Researcher: The target is a WXG100 family type VII secretion target from Eubacteriales.

Target sequence: MAEEKELYVVSAQLQALSEKLEGMQRTAAGCCDMLDQKAAELENFFAGRGGAALQKHFRRETECCREEMEGLHDYAERLQKIAAEYEAAEKENRNGAEGT

Starting antibody Fv, numbered sequentially along each chain: VH: DVQLQESGPSLVKPSQTLSLTCSVTGDVIPDAAWSWIRKFPGNRLEYMGYVNSDGFTYYNPSLKSRISITRDTSKNQYYLDLNSVTTEDTATYYCANFFLNYWGQGTLVTVSA VL: DIVLTQSPATLSVTPGNSVSLSCRASQSIKSYVHWYQQKSHESPRLLIKYADILASGIPSRFSGSGSGTDFTLSINSVETEDFGMYFCQQSSREPLTFGGGTKLEIK

Backbone model:
Amino acid sequence: MAEEKELYVVSAQLQALSEKLEGMQRTAAGCCDMLDQKAAELENFFAGRGGAALQKHFRRETECCREEMEGLHDYAERLQKIAAEYEAAEKENRNGAEGT
Amino acid sequence: DVQLQESGPSLVKPSQTLSLTCSVTGDVIPDAAWSWIRKFPGNRLEYMGYVNSDGFTYYNPSLKSRISITRDTSKNQYYLDLNSVTTEDTATYYCANFFLNYWGQGTLVTVSA
Amino acid sequence: DIVLTQSPATLSVTPGNSVSLSCRASQSIKSYVHWYQQKSHESPRLLIKYADILASGIPSRFSGSGSGTDFTLSINSVETEDFGMYFCQQSSREPLTFGGGTKLEIK
């Protein structure tokens, strides 16, 4: 019972951390979207090779940022899988205690 | 567990602002984020946006400057304002948590003259 | 926006048989797809998260598979309470998007 309760608390904490990471990833993605929008506005305003070069640089930087944020997305998924493993372990401990 | 309940008018006139409240009860996690989703006639679902525990908001670009999501943490209430509505905004509106695993019952809002 | 295309639009099945529902993404979403059930006059209910993780309290006759662009929700031995709408949803990129749904109905 106390051991079962601790495993459930760990799973809940892992799920909460996963939500924090997804929130951070979503916030960063929103910032990247704003930068892409501003870069597109600059290209339209500064037509020609100078504006095109600047736009290409910004898009490369925001794509790198999105790739780094993908790591947070992957980590959040892994935390959900680990939380599921703790729930399965809690269920197994409960079955063992009740059975024996 | 958390429970969510949408409230607000069921009929809104074109060009007005649609305003809804989501009331949250139960085991609310301090860092929770809350979302609004709507379901159009014909079963099309649209994610509208969220507000997180720091007050940061994300809005679907399809809604742009028409949408505002705000909160009152002392009341555990979250608000949707959708400006300049048209009949195309007729839908069932849901509030939900960030991971979309807790949903309110939904409230139908009809936009009609 | 990432478009999710669900097929078939309607699936008629006799209880006891097994079915599979398809969700195809317009670009790779890795495993960031989630499945929901919505019965008449009810709110959506999460069934599967991250393509293949069964949500708490969901019967084991539900399962999910796939990665990249092609995803499947499987219902082994359909029960009468399983009839209703099924939606896939992606969380790979904002805005979050939903598929058009598959209606599961009694044959």
């Amino acid at each position: 019972m106390a051991e079962e309760k601790e495993l459930y608390v760990v799973s809940a904490q892992l799920q909460a951390l996963s939500e924090k990471l997804e929130g951070m990833q979503r916030t960063a993605a929103g910032c990247c979207d704003m930068l892409d929008q501003k870069a597109a506005e600059l290209e339209n305003f500064f037509a020609g090779r100078g504006g095109a070069a600047l736009q290409k640089h910004f898009r490369r930087e925001t794509e790198c940022c999105r790739e780094e944020m993908e790591g947070l997305h992957d980590y959040a998924e892994r935390l959900q899988k680990i939380a599921a493993e703790y729930e399965a372990a809690e269920k197994e401990n409960r079955n063992g205690a009740e059975g024996t | 567990d958390v429970q969510l309940q949408e409230s607000g008018p069921s009929l809104v006139k074109p060009s007005q602002t649609l305003s809804l409240t989501c009331s949250v009860t139960g085991d609310v996690i301090p860092d929770a984020a809350w979302s609004w989703i709507r379901k159009f006639p014909g079963n099309r679902l649209e994610y509208m946006g969220y507000v997180n525990s720091d007050g940061f908001t994300y809005y679907n670009p399809s809604l742009k400057s028409r949408i505002s999501i705000t909160r009152d943490t002392s009341k555990n209430q979250y608000y949707l304002d959708l400006n300049s509505v048209t009949t195309e905004d007729t839908a069932t509106y849901y509030c939900a948590n960030f991971f979309l695993n807790y949903w309110g019952q939904g409230t139908l809002v009809t936009v009609s003259a | 926006d990432i478009v999710l295309t669900q097929s078939p639009a309607t699936l008629s099945v006799t209880p006891g048989n097994s079915v599979s529902l398809s969700c195809r993404a317009s670009q790779s979403i890795k495993s960031y797809v989630h499945w929901y059930q919505q019965k008449s006059h009810e709110s959506p209910r999460l069934l599967i998260k991250y393509a293949d993780i069964l949500a708490s309290g969901i019967p084991s006759r539900f399962s999910g598979s796939g990665s990249g662009t092609d995803f499947t929700l499987s219902i082994n031995s359909v029960e009468t309470e399983d009839f209703g709408m099924y939606f896939c949803q992606q969380s790979s990129r904002e805005p979050l998007t939903f598929g058009g749904g598959t209606k599961l109905e009694i044959k």

Modeller: Every structure and outcome here is a computed view of the interface, not a laboratory measurement.

Researcher: The first step is heavy Asn52Leu/light Ile53Val. The asparagine grazes target Thr27, and the isoleucine rests against target Gln80 and Lys81. Does the pair improve recognition?

Modeller: No, predicted recognition worsens, and the starting design stays. The variant has no reliable pose, so contacts cannot explain the result. The shorter valine may cover less of the target, but either mutation could be responsible.

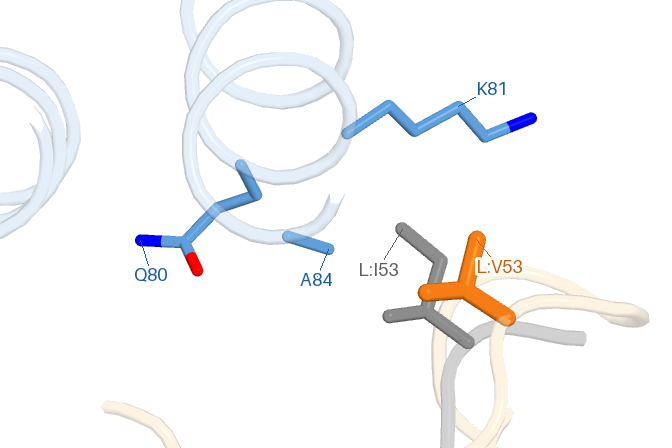
Light Ile53Val is shown by target Gln80, Lys81 and Ala84, with the old side chain gray, the new one orange and the target's residues blue. Each close-up shows one of several predicted models, with close polar atoms joined by dashes; some don't hold up in repeat predictions, and the text doesn't count them.

Researcher: Light Ser31 hydrogen-bonds to target Glu77. With light Ser31Thr, would the binder hold on more firmly?

Modeller: No, it is predicted to hold about as firmly as before, so serine stays. Threonine makes the same bond, and its extra methyl group seems to add nothing.

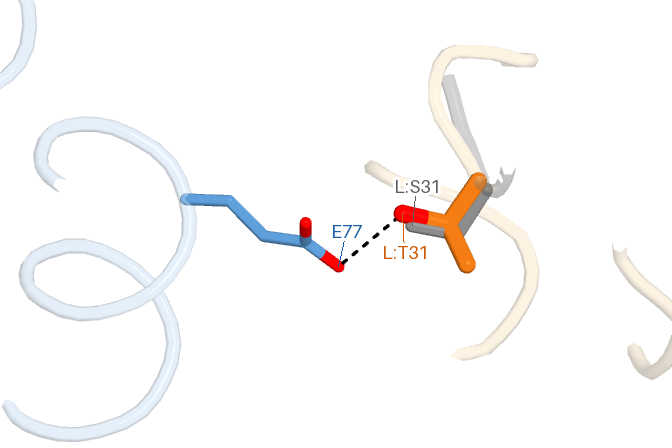
Light Ser31Thr is shown beside target Glu77.

Researcher: Light Asp52 forms a salt bridge with target Lys81, while light Arg93 sits near the like charge of target Arg66. How does light Asp52Glu/Arg93Tyr change predicted affinity?

Modeller: Predicted affinity falls, and the pair is dropped. No dependable pose emerges to show why. Removing a repulsion sounds helpful, but the longer glutamate or the aromatic ring may fit poorly.

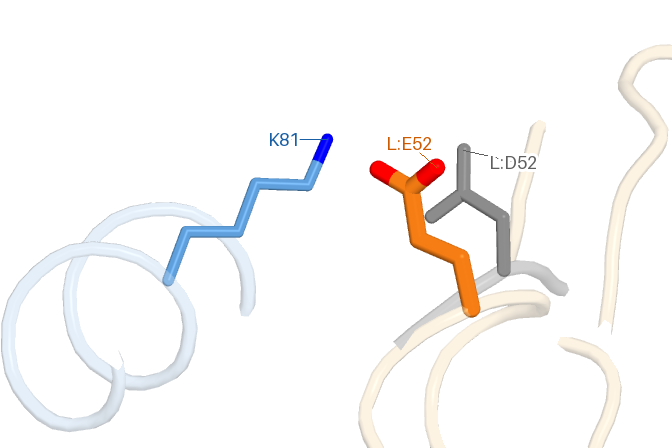
Light Asp52Glu is shown beside target Lys81.

Researcher: In CDR-L3, light Glu94 lies against target Arg26 and forms a salt bridge with it. Does light Glu94Asp improve recognition?

Modeller: Yes, predicted recognition improves, making this the best design so far. Aspartate keeps the salt bridge, although light Tyr32 loses a hydrogen bond to the backbone of target Asp74. Being one methylene shorter, aspartate may give up less freedom when it pairs with the arginine.

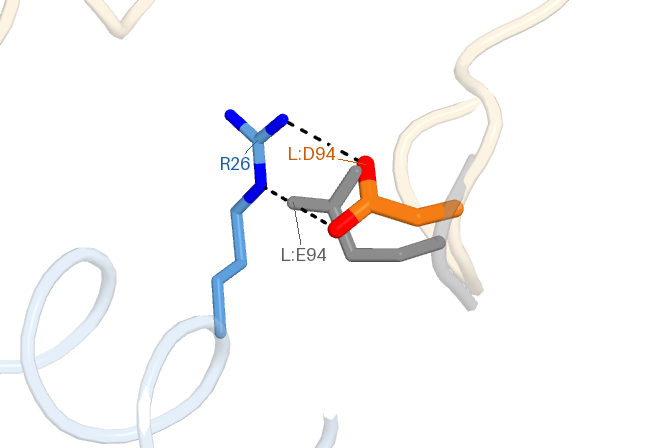
Light Glu94Asp is shown beside target Arg26.

Researcher: Light Tyr50 hydrogen-bonds to target Glu22 and lies against Glu77 and Gln80, and light Leu96 touches target Arg26. Would light Tyr50Leu/Leu96Gly hold on more firmly?

Modeller: No, far less firmly in the prediction, and neither is kept. The variant cannot be placed with confidence. Leucine lacks the tyrosine's ring and hydroxyl, and glycine has no side chain, so both sites plausibly suffer.

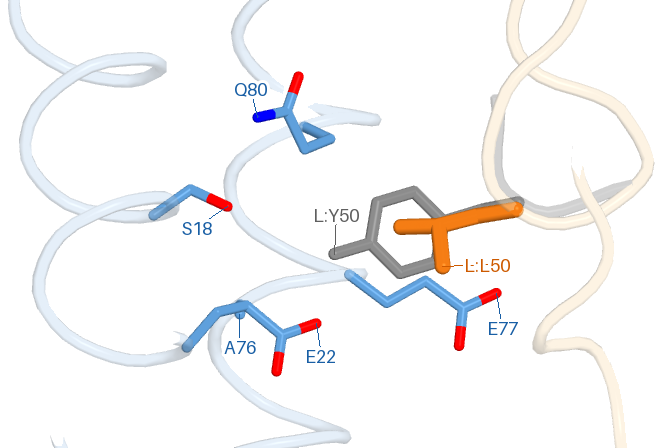
Light Tyr50Leu is shown near target Glu22, Glu77 and Gln80, with the variant laid onto the earlier design's pose.

Researcher: Light Tyr32 hydrogen-bonds to target Glu70 and leans on His73, and light Asp94 pairs with target Arg26. What does light Tyr32His/Asp94Glu do to predicted affinity?

Modeller: It falls, so the best design so far stands. The histidine touches and hydrogen-bonds to target His73, and the glutamate keeps the salt bridge, but light Ser56 loses its bond to target Glu87. Undoing the favorable aspartate probably contributes, which leaves the histidine's own effect unclear.

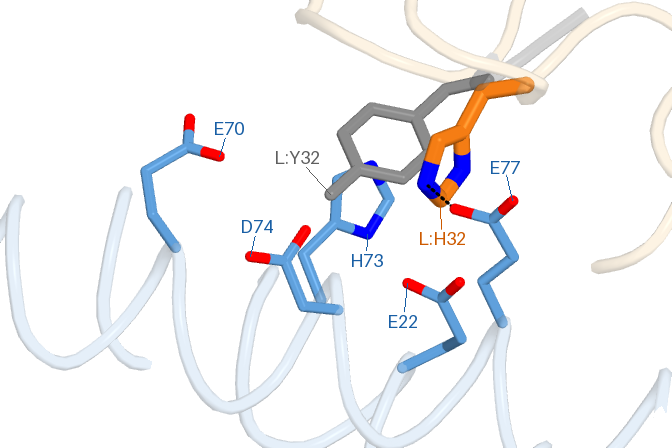
Light Tyr32His is shown among target Glu70, His73 and Asp74.

Researcher: Heavy Phe56 rests on target Thr27, and heavy Phe98, in CDR-H3, covers target Glu22, Gly23 and Arg26. Does heavy Phe56Tyr/Phe98Leu improve recognition?

Modeller: Yes, modelled recognition improves, and both mutations carry forward. The tyrosine still rests on target Thr27, while the leucine contacts target Arg26 and hydrogen-bonds to it through its own backbone. A smaller side chain may let the loop settle against the helix, though the credit cannot be divided between the two.

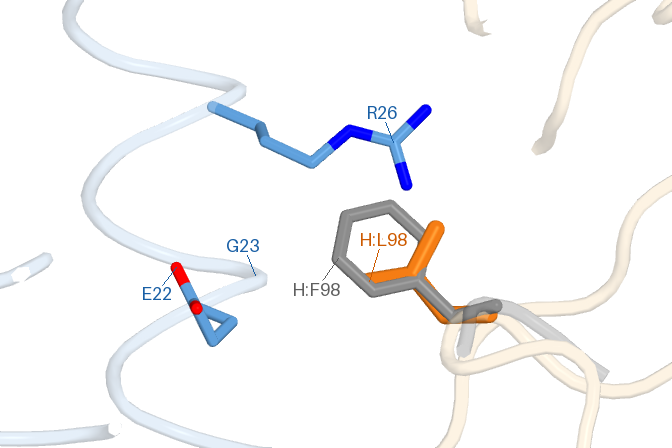
Heavy Phe98Leu is shown by target Glu22, Gly23 and Arg26.

Researcher: Next is light Tyr50Trp/Ser91Asp. The tyrosine meets target Glu22, Glu77 and Gln80, and the serine's backbone hydrogen-bonds to target His73. Would the hold be firmer?

Modeller: No, the predicted hold is much weaker, and the pair is discarded. Without a trustworthy pose, the reasons are guesses: tryptophan may be too bulky, and aspartate brings negative charge toward an already acidic surface.

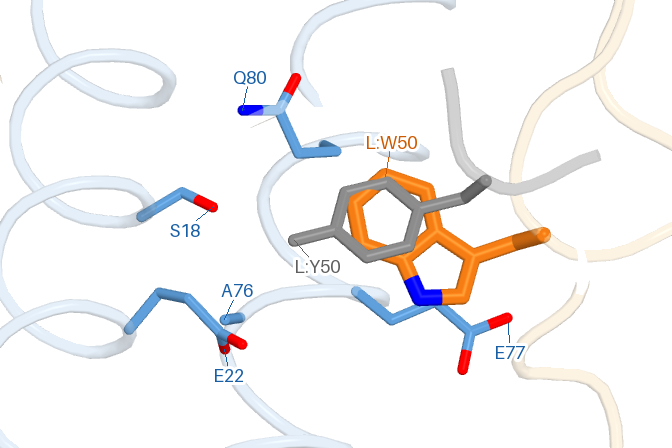
Light Tyr50Trp is shown near target Glu22, Glu77 and Gln80.

Researcher: Heavy Asp31 forms a salt bridge with target Lys20, and light Tyr50 still bonds to target Glu22. Describe the change in predicted affinity with heavy Asp31Thr/light Tyr50Arg.

Modeller: Predicted affinity falls sharply, so neither stays. The pose shifts, leaving the threonine just brushing target Ala16 and the arginine against target Glu77 without a salt bridge. Losing both original polar contacts is a likely cause, and nearby acids evidently do not guarantee an arginine a partner.

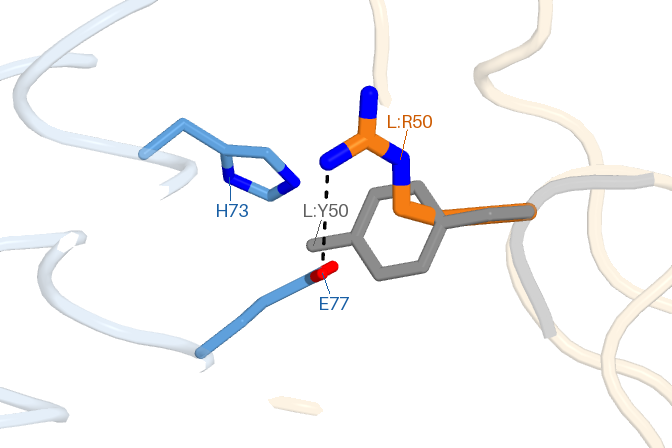
Light Tyr50Arg is shown by target His73 and Glu77, with the old binder laid onto the new pose.

Researcher: Does light Tyr32Arg improve recognition? It replaces the CDR-L1 tyrosine that bonds to target Glu70 and touches His73.

Modeller: No, predicted recognition is essentially unaffected, and tyrosine stays. Arginine forms salt bridges with target Glu70 and Asp74, and both touches and hydrogen-bonds to His73, while light Ser31 loses its bond to target Glu77. That loss, and the cost of stripping water from charged groups, may cancel the gains.

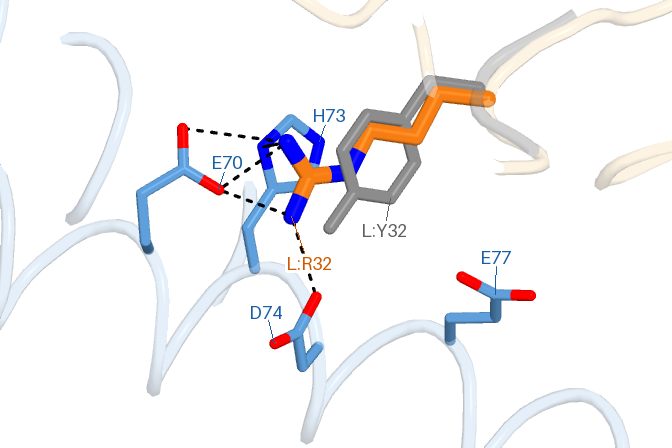
Light Tyr32Arg is shown among target Glu70, His73, Asp74 and Glu77.

Researcher: Heavy Tyr50 lies against target Arg26 and hydrogen-bonds to Thr27. Would heavy Tyr50Phe hold the target more firmly?

Modeller: No, the computed hold is about the same, so the mutation is not adopted at this step. The ring stays against target Arg26, but the hydrogen bond goes, as does the packing of heavy Leu98 against that arginine. The hydroxyl appears dispensable.

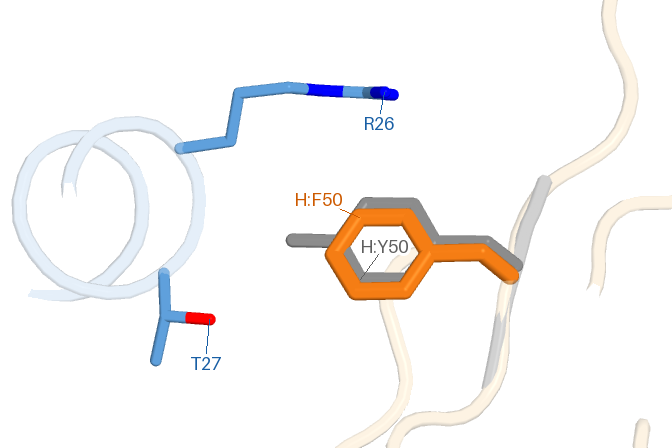
Heavy Tyr50Phe is shown by target Arg26 and Thr27.

Researcher: Heavy Asn101 hydrogen-bonds to target Glu19, and light Tyr50 spans target Glu22, Glu77 and Gln80. How does predicted affinity respond to heavy Asn101Gly/light Tyr50Ser?

Modeller: It drops steeply, and the pair is set aside. Neither new residue keeps a stable contact, the binder shifts, and heavy Tyr47 and Tyr50 lose their contacts with target Arg26. Serine's hydroxyl probably cannot reach as far as tyrosine's, and glycine may also loosen CDR-H3.

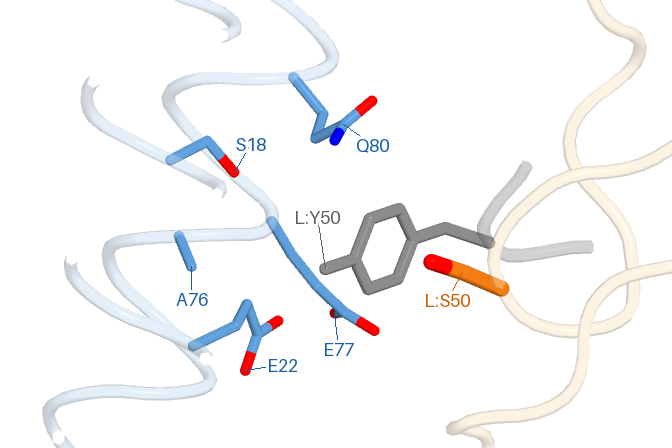
Light Tyr50Ser is shown near target Glu22, Glu77 and Gln80.

Researcher: Heavy Leu98 meets target Arg26 through packing and a backbone hydrogen bond, and light Asp94 through a salt bridge. Does heavy Leu98Gln/light Asp94Glu improve recognition?

Modeller: No, predicted recognition worsens, so leucine and aspartate remain. The backbone bond and salt bridge survive, but glutamine does not pack against the arginine, and heavy Tyr50 loses its bond to target Thr27. The return to glutamate could explain the decline, with the polar glutamine possibly adding to it.

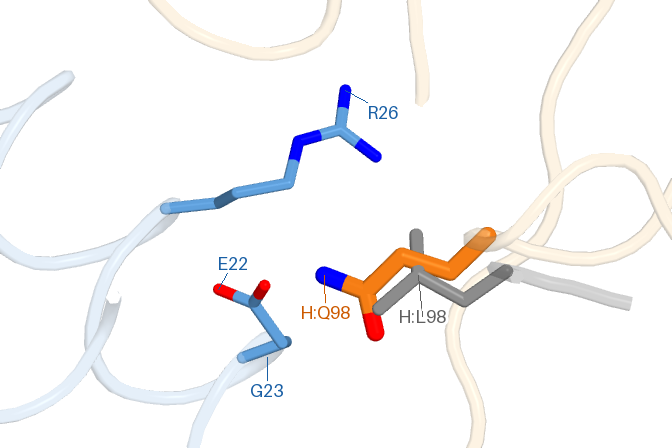
Heavy Leu98Gln is shown by target Glu22, Gly23 and Arg26.

Researcher: Would light Ser31Asn, at the serine that bonds to target Glu77, give a firmer hold?

Modeller: No, a weaker one is predicted, and serine is retained. Asparagine still makes the bond, and heavy Ile29 even gains contact with target Ala16, so the contacts do not explain the result. Since threonine is tolerated, a small hydroxyl side chain may simply fit better than an amide.

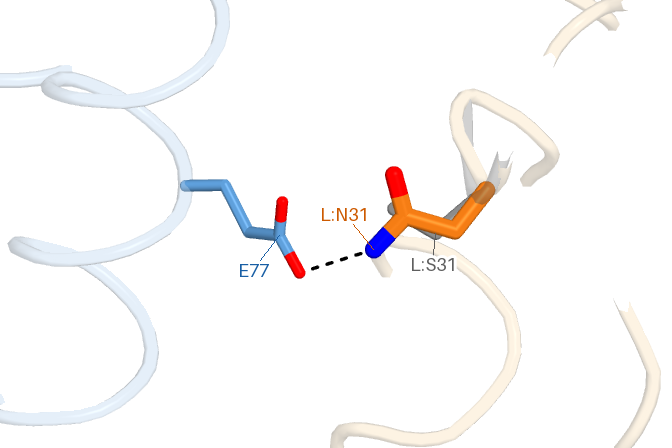
Light Ser31Asn is shown beside target Glu77.

Researcher: Heavy Tyr50 contacts target Arg26 and Thr27, and heavy Phe99 rests on target Glu19. What happens to predicted affinity with heavy Tyr50Phe/Phe99Leu?

Modeller: Predicted affinity rises, and this becomes the best design so far. Heavy Phe50 keeps only the contact with target Arg26, while heavy Leu99 reaches target Glu19 and Glu22. Heavy Ile29 and Leu98 also close in on target Glu19, the latter giving up its packing against Arg26. Because heavy Tyr50Phe alone changes little, the new leucine is the likely source of the gain, perhaps by letting its neighbors fit more snugly.

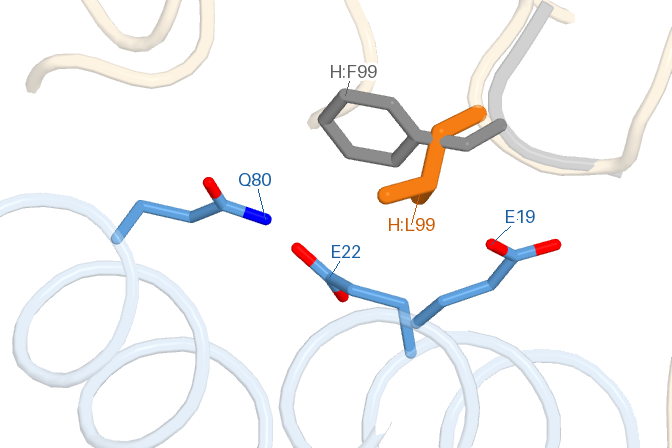
Heavy Phe99Leu is shown by target Glu19, Glu22 and Gln80.

Researcher: Now take heavy Leu99Phe/light Tyr50Lys. The leucine touches target Glu19 and Glu22, and the tyrosine target Glu22, Glu77 and Gln80. Does recognition improve?

Modeller: No, modelled recognition worsens greatly, and both are dropped. In a shifted pose, the phenylalanine spreads across both target helices and the lysine pairs with target Asp74. However, the salt bridges from heavy Asp31 to target Lys20 and from light Lys30 to target Asp74 break. Losing the tyrosine and undoing the leucine probably both cost something.

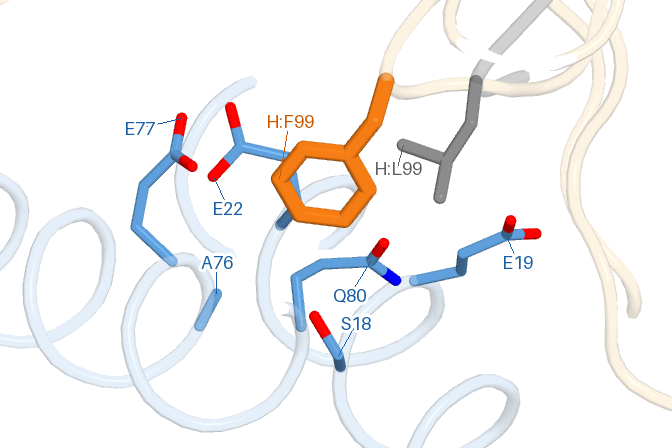
Heavy Leu99Phe is shown among target Ser18, Glu19, Glu22, Ala76, Glu77 and Gln80.

Researcher: Heavy Ala33 only skims target Glu19, and heavy Tyr56 sits on target Thr27. Would heavy Ala33Val/Tyr56Leu hold on more firmly?

Modeller: No, less firmly by the prediction, so neither is kept. Valine still only skims target Glu19, and leucine hardly reaches Thr27. Heavy Ile29 slips off target Glu19, although heavy Leu98 regains its packing against target Arg26. The missing ring is a plausible cause, but valine may also disturb CDR-H1.

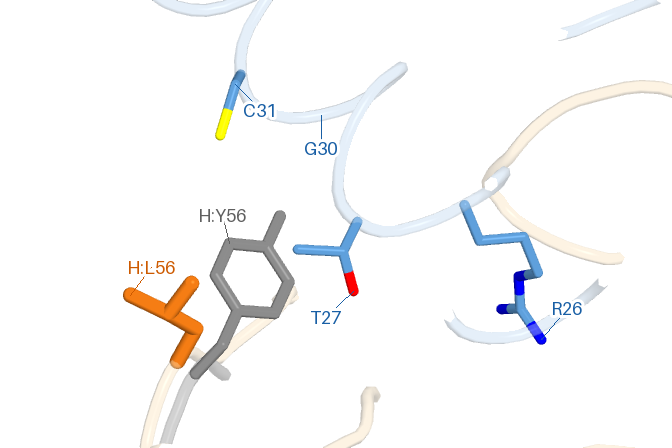
Heavy Tyr56Leu is shown by target Arg26, Thr27, Gly30 and Cys31.

Researcher: Heavy Leu98 lies against target Glu19, and light Ile53 against target Gln80 and Lys81. How does heavy Leu98Trp/light Ile53Trp change predicted affinity?

Modeller: It falls by a wide margin, and the pair is discarded. No credible pose is available to inspect, but either large indole ring could crowd a site where a smaller, branched side chain fits.

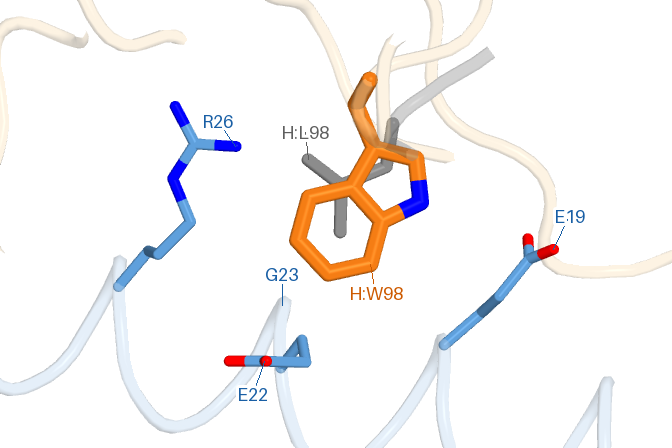
Heavy Leu98Trp is shown by target Glu19, Glu22, Gly23 and Arg26.

Researcher: Which design is best overall?

Modeller: The one carrying heavy Tyr50Phe/Phe56Tyr/Phe98Leu/Phe99Leu and light Glu94Asp. It is predicted to bind far better than the starting design, with moderate confidence in its interface.

Final design: VH: DVQLQESGPSLVKPSQTLSLTCSVTGDVIPDAAWSWIRKFPGNRLEYMGFVNSDGYTYYNPSLKSRISITRDTSKNQYYLDLNSVTTEDTATYYCANLLLNYWGQGTLVTVSA VL: DIVLTQSPATLSVTPGNSVSLSCRASQSIKSYVHWYQQKSHESPRLLIKYADILASGIPSRFSGSGSGTDFTLSINSVETEDFGMYFCQQSSRDPLTFGGGTKLEIK

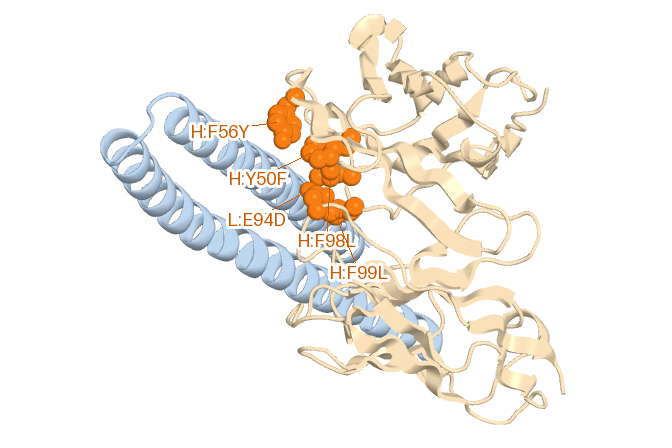
The whole final complex is shown with the target pale blue, the binder pale orange and the side chains that differ from the start as orange spheres.

Researcher: What does this target want from a binder?

Modeller: The predictions favor tyrosine at light 50, where it spans two helices by bonding to target Glu22 and lying against Glu77 and Gln80. Every variant replacing it fares far worse, although each also carries a second mutation.

Around target Arg26 and Thr27, they favor the short acid aspartate at light 94 and aromatic rings at heavy 50 and 56, with no hydroxyl needed at heavy 50. Against target Glu19 and Glu22, the best design uses leucines at heavy 98 and 99, suggesting that medium-sized hydrophobic side chains suit this stretch. It also retains heavy Asp31 opposite target Lys20, light Lys30 and Tyr32 opposite target Glu70 and Asp74, a small hydroxyl side chain at light 31 for target Glu77, and the packing of light Ile53 and Leu96.

The predictions argue against glutamate at light 94 and asparagine at light 31 and, less certainly because the mutations come in pairs, against tryptophan or glycine at the contact positions tried. Adding positive charge opposite the target's acids brings no predicted gain in these steps, even when new salt bridges form. What they favor is a modest change in side-chain size or shape that preserves the pose.